A small helical binder faces a mixed chemical problem on this response regulator from a Bacillota bacterium. The site spreads across helices and loops, and its hydrophobic side chains lie among charges of both signs. Covering the greasy parts means bringing the binder close to polar groups that would otherwise be content in water.

The target sequence is: MNSTCVVIAEDNFVLRRVVVDYLATFGINCIETETAAETWLALKTSPVDVLVLDLILSSDKLMFSTIERMQKDSGLRDIPIIVTSAYSSDALAVADKEGCLKACFFLQKPYDLSQLRYAIIRAVSSSRKPMAPCVG

The starting design, a 63-residue minibinder, is: QSRLERELRRFLREIARSARKYKNENLATALSYIERAASNGELNERILRRTAKYFRKTVKRLQ

Computed backbone of the complex, before any changes:
């Protein structure tokens, strides 16, 4: 059985490390990135199941362009994205002129580590939903 | 567990000291996440030791 592979895009190295070590205890493998460029490279070169994306990396602007770029890429658009931010989802909706966050899961900082784990589990389950439910 | 509590307290002091020394907001933020995780029972000795080892190796780059 392949374990879940998650990219953790977060430039706070202590927070990122505690997240990665926590998730590892549940068999979740993480790829750590600190920039938009590293994140893009990881997505293009590894079989990533979920992206956990801090909306602000390395003093760059809000990372909407990374999300938009993924949504246009035929190989990446099915990868669920969990956006993390200290801003509320309402505040981010004002800045999100293209509406790219509508297709994303959202987790406001500060979060509990278990909240992130459950968001990852939910995101993986959602990406595997059939178009129509089976009769059951 | 008193060993987990001692390791947690030591690590929290190390982060707090470094956050003040380097005036680093990210370390102060990380401190709050670790305190929150500890209070929620989301940390164990293995996580603390691994994170502390990584922190000590990496914090030298804040210079």

Every structure and binding outcome here is a computational prediction, not a measurement. Each mutant is built from the best design so far, called the reference, and compared with it.

Problem: Binder Glu42, in a loop, rests against target Asp112 and Leu113 and hydrogen bonds to Ser114 and the backbone of Leu113 and Ser114. What does E42R mean for binding?

Solution: Greatly reduced binding is predicted, and the mutant finds no reliable placement on the target. Arginine might seem a good partner for Asp112, but it probably cannot replace glutamate as a hydrogen bond acceptor.

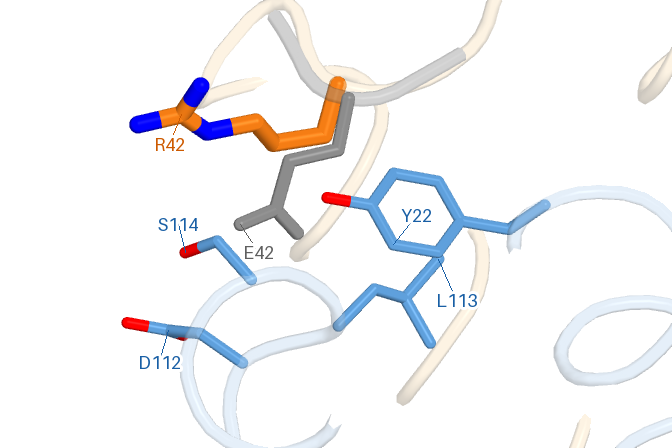
E42R laid onto the reference pose near target Tyr22, Asp112, Leu113 and Ser114, with the old side chain gray, the new one orange and target residues blue. Here and below, any dashes link polar atoms that lie close in one sampled model; a bond that most other predictions lack is treated as absent in the text.

Problem: Binder Arg36, in helix 2, forms a salt bridge with target Asp112. How does R36K look for binding?

Solution: Poor; predicted binding deteriorates. Lysine keeps the salt bridge and adds a hydrogen bond to the target's Pro110 backbone, but binder Ile47 loses Tyr22 and binder Thr51 loses its hydrogen bond to Asp21. Arginine's broad guanidinium group may hold the helix in a better position than charge alone can.

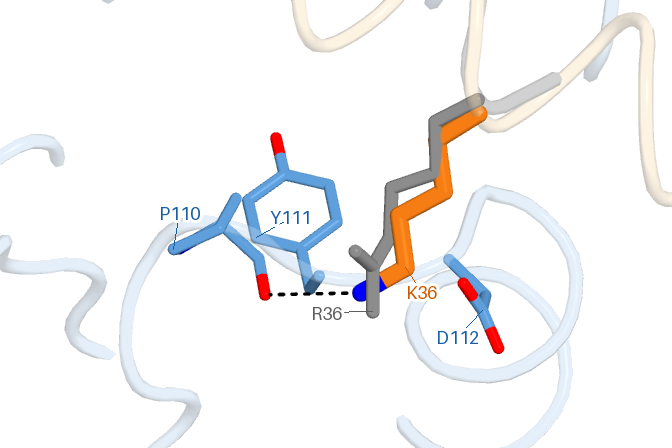
R36K beside target Pro110, Tyr111 and Asp112.

Problem: Binder Ile47, in helix 3, lies against target Asp21, Tyr22 and Thr25. What should we expect of I47Y?

Solution: Probably weaker engagement. Tyrosine still meets Asp21 and Tyr22 but loses Thr25, while binder Ala37 and Glu42 both lose contact with target Leu113. The larger ring may prop the surfaces apart.

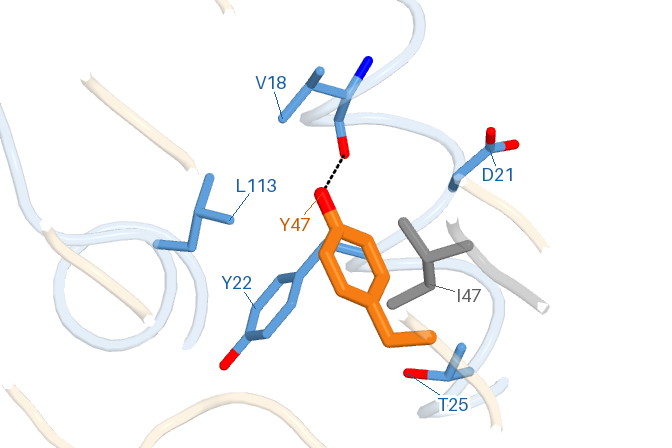
I47Y among target Val18, Asp21, Tyr22, Thr25 and Leu113.

Problem: Binder Asn40, in helix 2, hydrogen bonds to target Asp112. Is the N40E mutant worse at binding than the reference?

Solution: Yes, it is predicted to be far worse, with no trustworthy model of the complex. The likely cause is that an amide able to donate a hydrogen bond to Asp112 becomes a carboxylate that repels it.

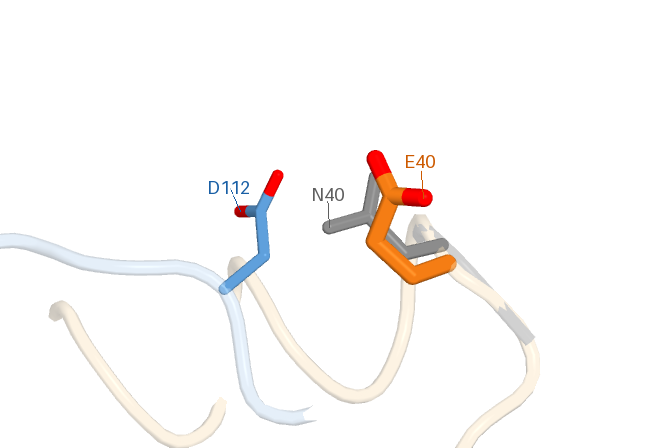
N40E next to target Asp112.

Problem: Binder Arg36 pairs its positive charge with target Asp112. Does R36F improve or worsen binding?

Solution: It worsens predicted binding severely, leaving the binder's position uncertain. Phenylalanine offers Asp112 neither charge nor a hydrogen bond donor, which may explain why it costs more than lysine.

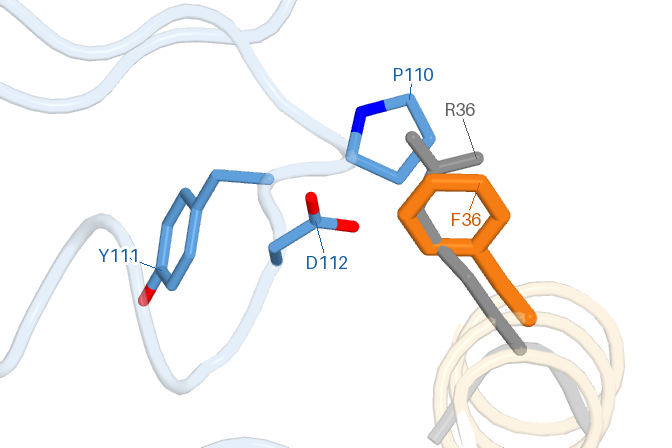
R36F beside target Pro110, Tyr111 and Asp112.

Problem: Binder Tyr54, in helix 3, leans on target Phe13 and Arg17 and hydrogen bonds to Arg16. What is the binding consequence of Y54F?

Solution: Reduced binding, according to the model. The ring keeps both neighbours, but the bond to Arg16 goes, as does binder Glu42's bond to the target's Ser114 backbone. The hydroxyl may help in these polar surroundings.

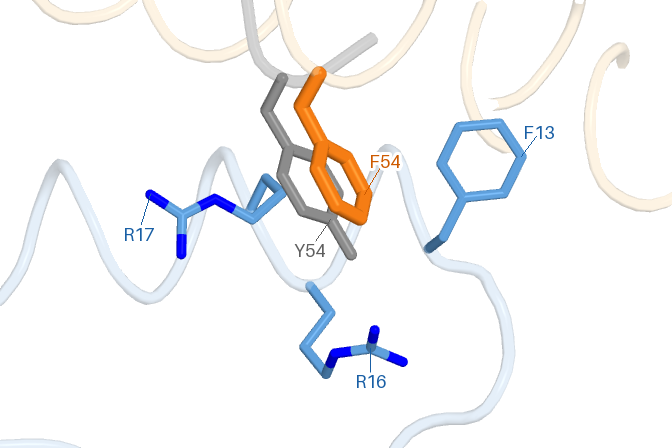
Y54F with target Phe13, Arg16 and Arg17.

Problem: Binder Glu42 hydrogen bonds to the target at Leu113 and Ser114, though it sits near the like charge of Asp112. How does E42M look?

Solution: Very poor; predicted binding collapses and no dependable pose emerges. Methionine removes the repulsion and could cover Leu113, but it is a feeble hydrogen bond acceptor. Together with the arginine result, this suggests that glutamate's bonds outweigh its awkward neighbour.

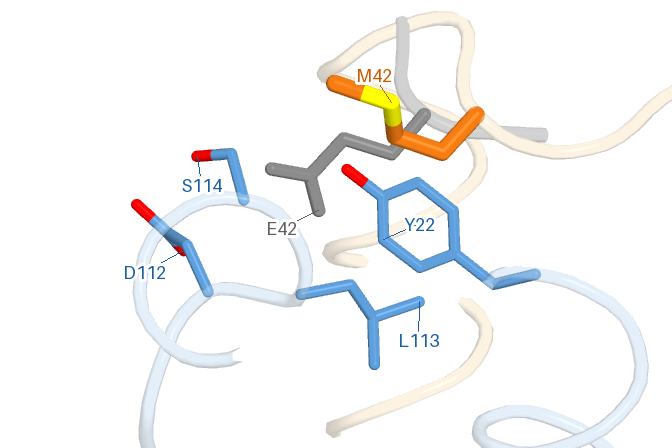
E42M near target Tyr22, Asp112, Leu113 and Ser114.

Problem: Binder Glu7, in helix 1, makes no lasting contact with the target. What is the outlook for E7Q?

Solution: Probably stronger engagement, and this mutant becomes the reference. Glutamine does not reach the target either. Binder Glu42 gains a contact with target Tyr22, but so it did in R36K, so the contacts do not explain the improvement.

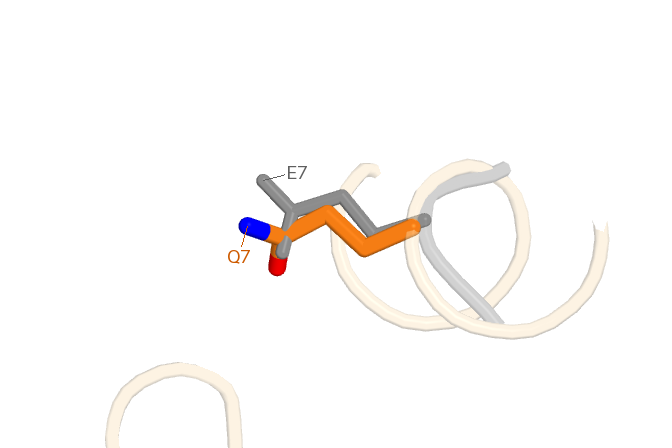
E7Q, with no target residue close enough to draw.

Problem: Binder Leu27, in helix 2, touches target Phe13 and Val14. Does the L27F mutant bind less well than the reference?

Solution: Yes, the prediction is worse. Phenylalanine holds no consistent contact with the target. A few contacts appear elsewhere, but binder Phe55 loses Phe13, and binder Thr51 and Tyr54 each lose a hydrogen bond. The rigid ring may fit badly enough to disturb helix 3.

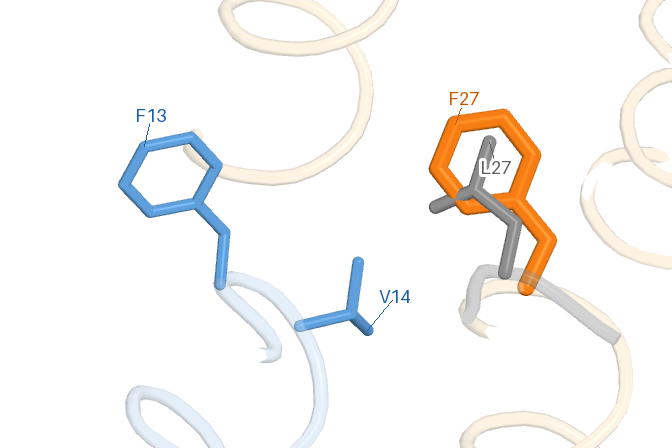
L27F near target Phe13 and Val14.

Problem: Binder Ala30, in helix 2, sits against target Val14. Does A30M help or hurt binding?

Solution: It hurts badly in the prediction, which no longer settles on a convincing complex. Where a methyl group already reaches the target, there is probably no room for methionine.

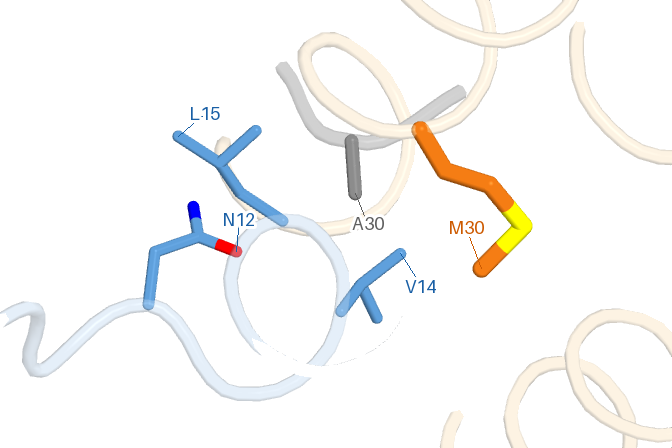
A30M facing target Asn12, Val14 and Leu15.

Problem: Binder Thr29, in helix 2, only grazes target Asn12. What does T29E do to binding?

Solution: Enhanced binding is predicted, and T29E joins E7Q in the reference. Glutamate forms a salt bridge with target Lys109, hydrogen bonds to Asn12 and lies along Leu15. These gains apparently outweigh the nearby negative charge of target Glu10. Elsewhere, binder Tyr54 gains hydrogen bonds to Arg17 and Asp21, while binder Leu27 and Ile47 give up some packing.

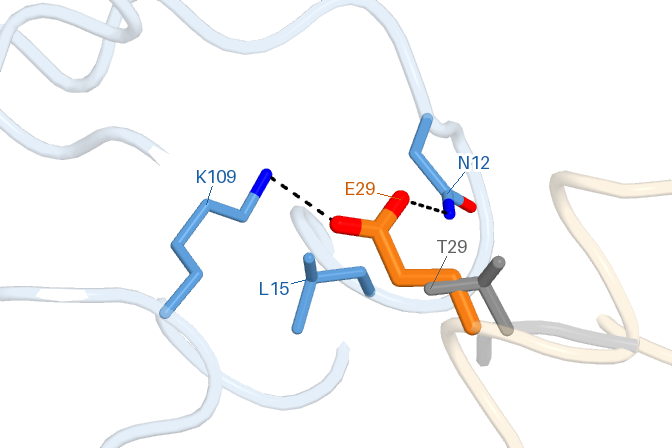
T29E with target Asn12, Leu15 and Lys109.

Problem: Binder Asn26, in helix 2, rests on target Asn12 and bonds to it through the backbone. How does N26D look for binding?

Solution: Unremarkable, with predicted binding about unchanged, so the reference keeps asparagine. Aspartate makes the same contacts, as one might expect when the shape is similar and the hydrogen bond comes from the main chain.

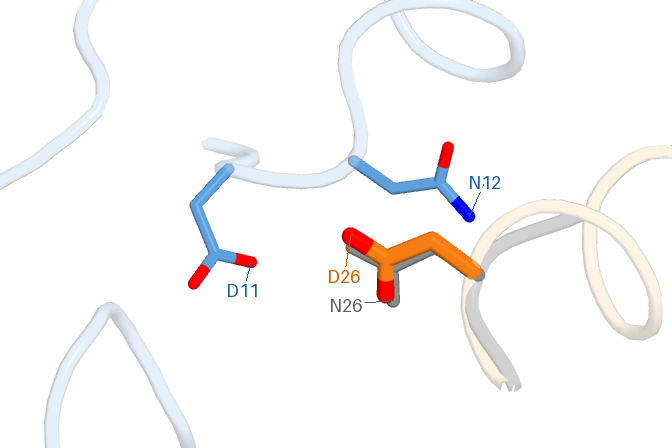
N26D beside target Asp11 and Asn12.

Problem: Binder Glu29 engages target Asn12, Leu15 and Lys109, close to Glu10. What should E29Y do to target engagement?

Solution: Probably much weaker engagement. Tyrosine merely leans on Lys109, without the salt bridge, the Asn12 hydrogen bond or the Leu15 contact. Relief from Glu10's charge seems to be little compensation.

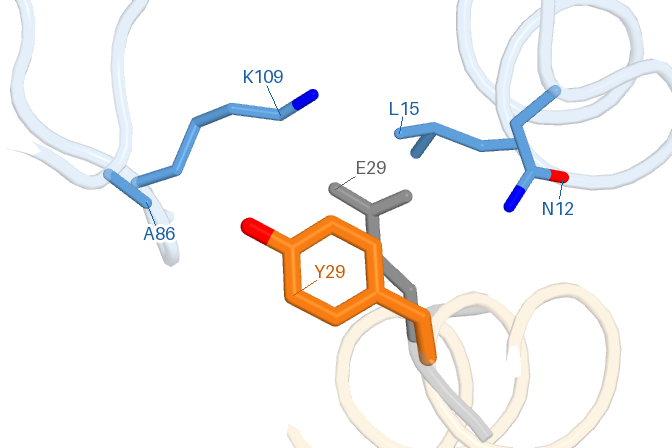
E29Y among target Asn12, Leu15, Ala86 and Lys109.

Problem: Binder Tyr33, in helix 2, covers target Leu15, Lys109, Pro110 and Tyr111. Is the Y33V mutant worse at binding than the reference?

Solution: No, it is predicted to be far better, and Y33V is carried forward. Valine keeps Leu15, Pro110 and Tyr111 but lets go of Lys109. Binder Glu29 now nestles against that lysine, also nearing target Asp54, and binder Ser32 reaches Pro110. The smaller side chain probably lets helix 2 seat more closely, even though binder Thr51 and Tyr54 each lose a contact.

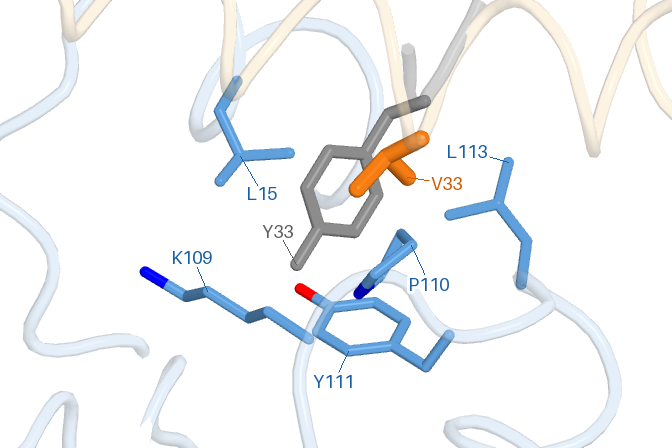
Y33V with target Leu15, Lys109, Pro110, Tyr111 and Leu113.

Problem: Binder Tyr54 now touches target Phe13 and Arg17 without a steady hydrogen bond. Does Y54S improve or worsen binding?

Solution: Neither; it looks neutral in the model, and tyrosine stays. Serine touches both residues and target Val14 too. The ring appears dispensable, at least when a hydroxyl remains.

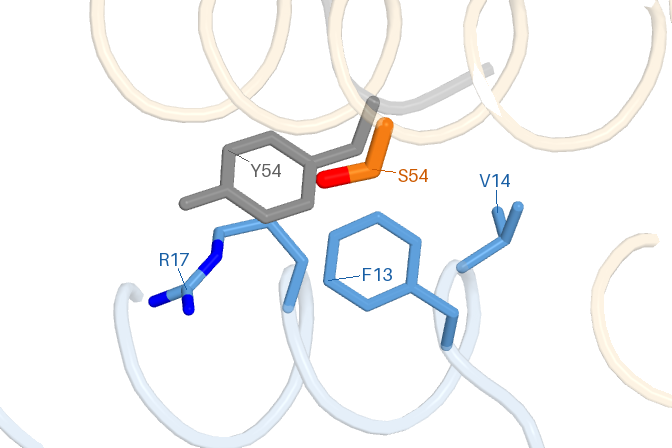
Y54S near target Phe13, Val14 and Arg17.

Problem: Binder Glu29 contacts target Asn12 and Leu15 and pairs with Lys109, with the target's acidic Glu10 and Asp54 close by. What is the binding consequence of E29R?

Solution: Sharply reduced binding is predicted. Arginine only brushes Asn12 and Ala86 and makes no salt bridge with either acid. It probably faces repulsion from Lys109, the partner glutamate attracts.

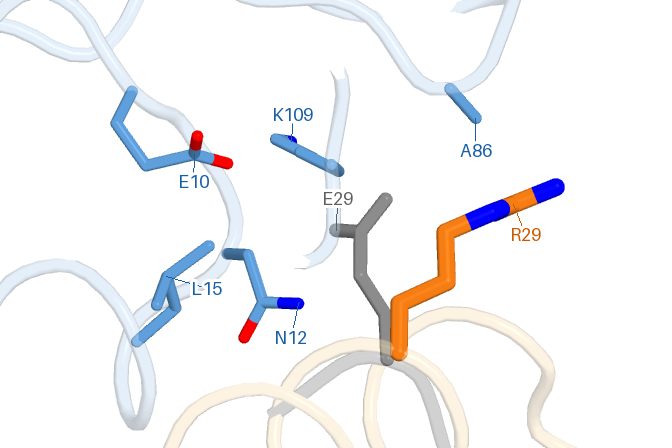
E29R among target Glu10, Asn12, Leu15, Ala86 and Lys109.

Problem: Binder Arg50, in helix 3, forms a salt bridge with target Asp21 while lying against the positive Arg17. How does R50G look?

Solution: Predicted binding is much the same, and the reference stands. Glycine hardly reaches either residue. Losing an attraction and a repulsion together may roughly cancel out.

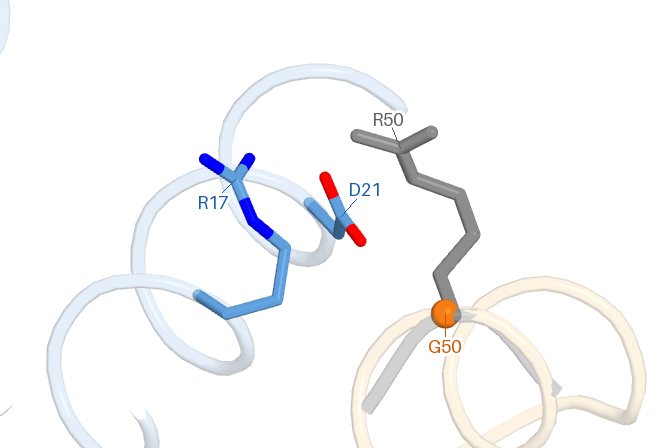
R50G opposite target Arg17 and Asp21.

Problem: Binder Tyr54 sits against target Phe13 and Arg17. What do we expect from Y54W?

Solution: Probably weaker engagement. Tryptophan touches the same two residues, so the contacts give no clear reason. Like phenylalanine, it lacks the hydroxyl shared by tyrosine and serine, though that link is tentative.

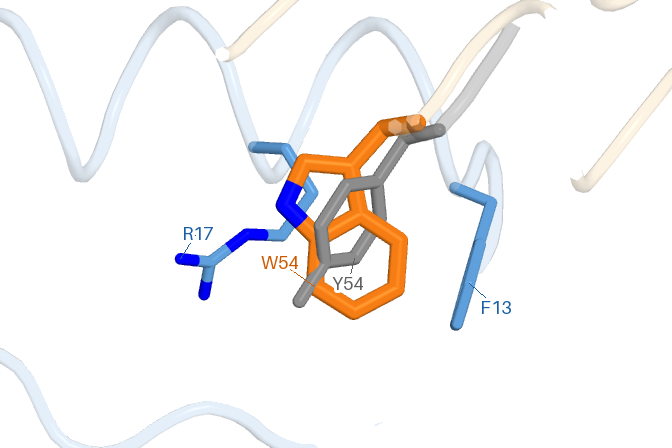
Y54W with target Phe13 and Arg17.

Problem: Binder Glu29 bonds to target Asn12, lies along Leu15 and forms a salt bridge with Lys109. Is the E29N mutant worse at binding than the reference?

Solution: Yes, it is computed to be far worse. Asparagine only skims Ala86 and Lys109, and binder Arg36 loses contact with target Tyr111. A short, neutral side chain seems to lack both the reach and the charge for this spot, much as the original threonine did.

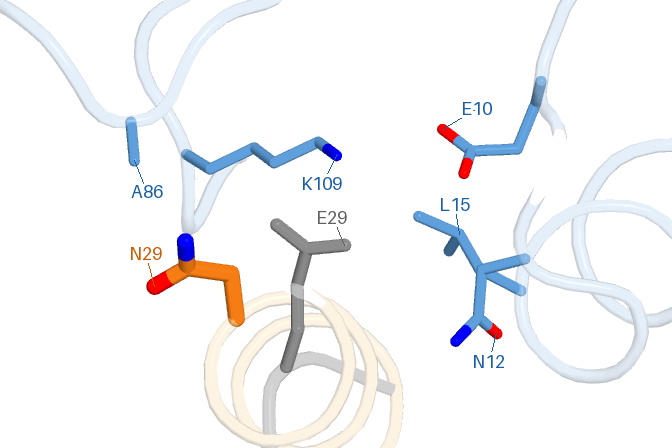
E29N among target Glu10, Asn12, Leu15, Ala86 and Lys109.

The best design overall carries E7Q, T29E and Y33V. It is predicted to bind far better than the start, and its interface is modelled with confidence.

Its sequence is: QSRLERQLRRFLREIARSARKYKNENLAEALSVIERAASNGELNERILRRTAKYFRKTVKRLQ

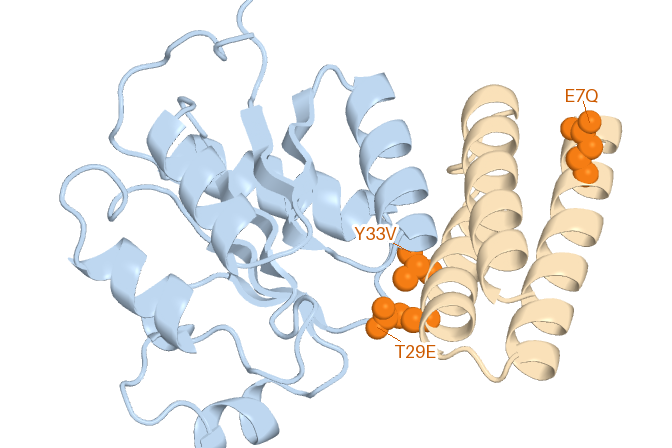
The final complex, with the target pale blue, the binder pale orange and the side chains that differ from the start as orange spheres.

For this target, the predictions favor a close-fitting helix 2 with well-placed polar partners. Binder position 29 does best with glutamate, which reaches target Lys109 and Asn12. Small hydrophobic residues suit the neighbouring surface: alanine at 30 against Val14 and Leu15, and valine at 33 against Leu15, Pro110 and Tyr111. Target Asp112 is best served by binder Arg36 and the hydrogen bond donor Asn40, while binder Glu42 supplies acceptors for Ser114 and the adjoining backbone.

Elsewhere on the binder, the models prefer aliphatic side chains to aromatic ones at 27 and 47, tyrosine or serine at 54, and, for unclear reasons, glutamine at 7. They tolerate aspartate at 26 and glycine at 50. What they advise against most strongly is added bulk at 30, an acid at 40, loss of the positive charge at 36, and giving up the glutamate at 29 or 42.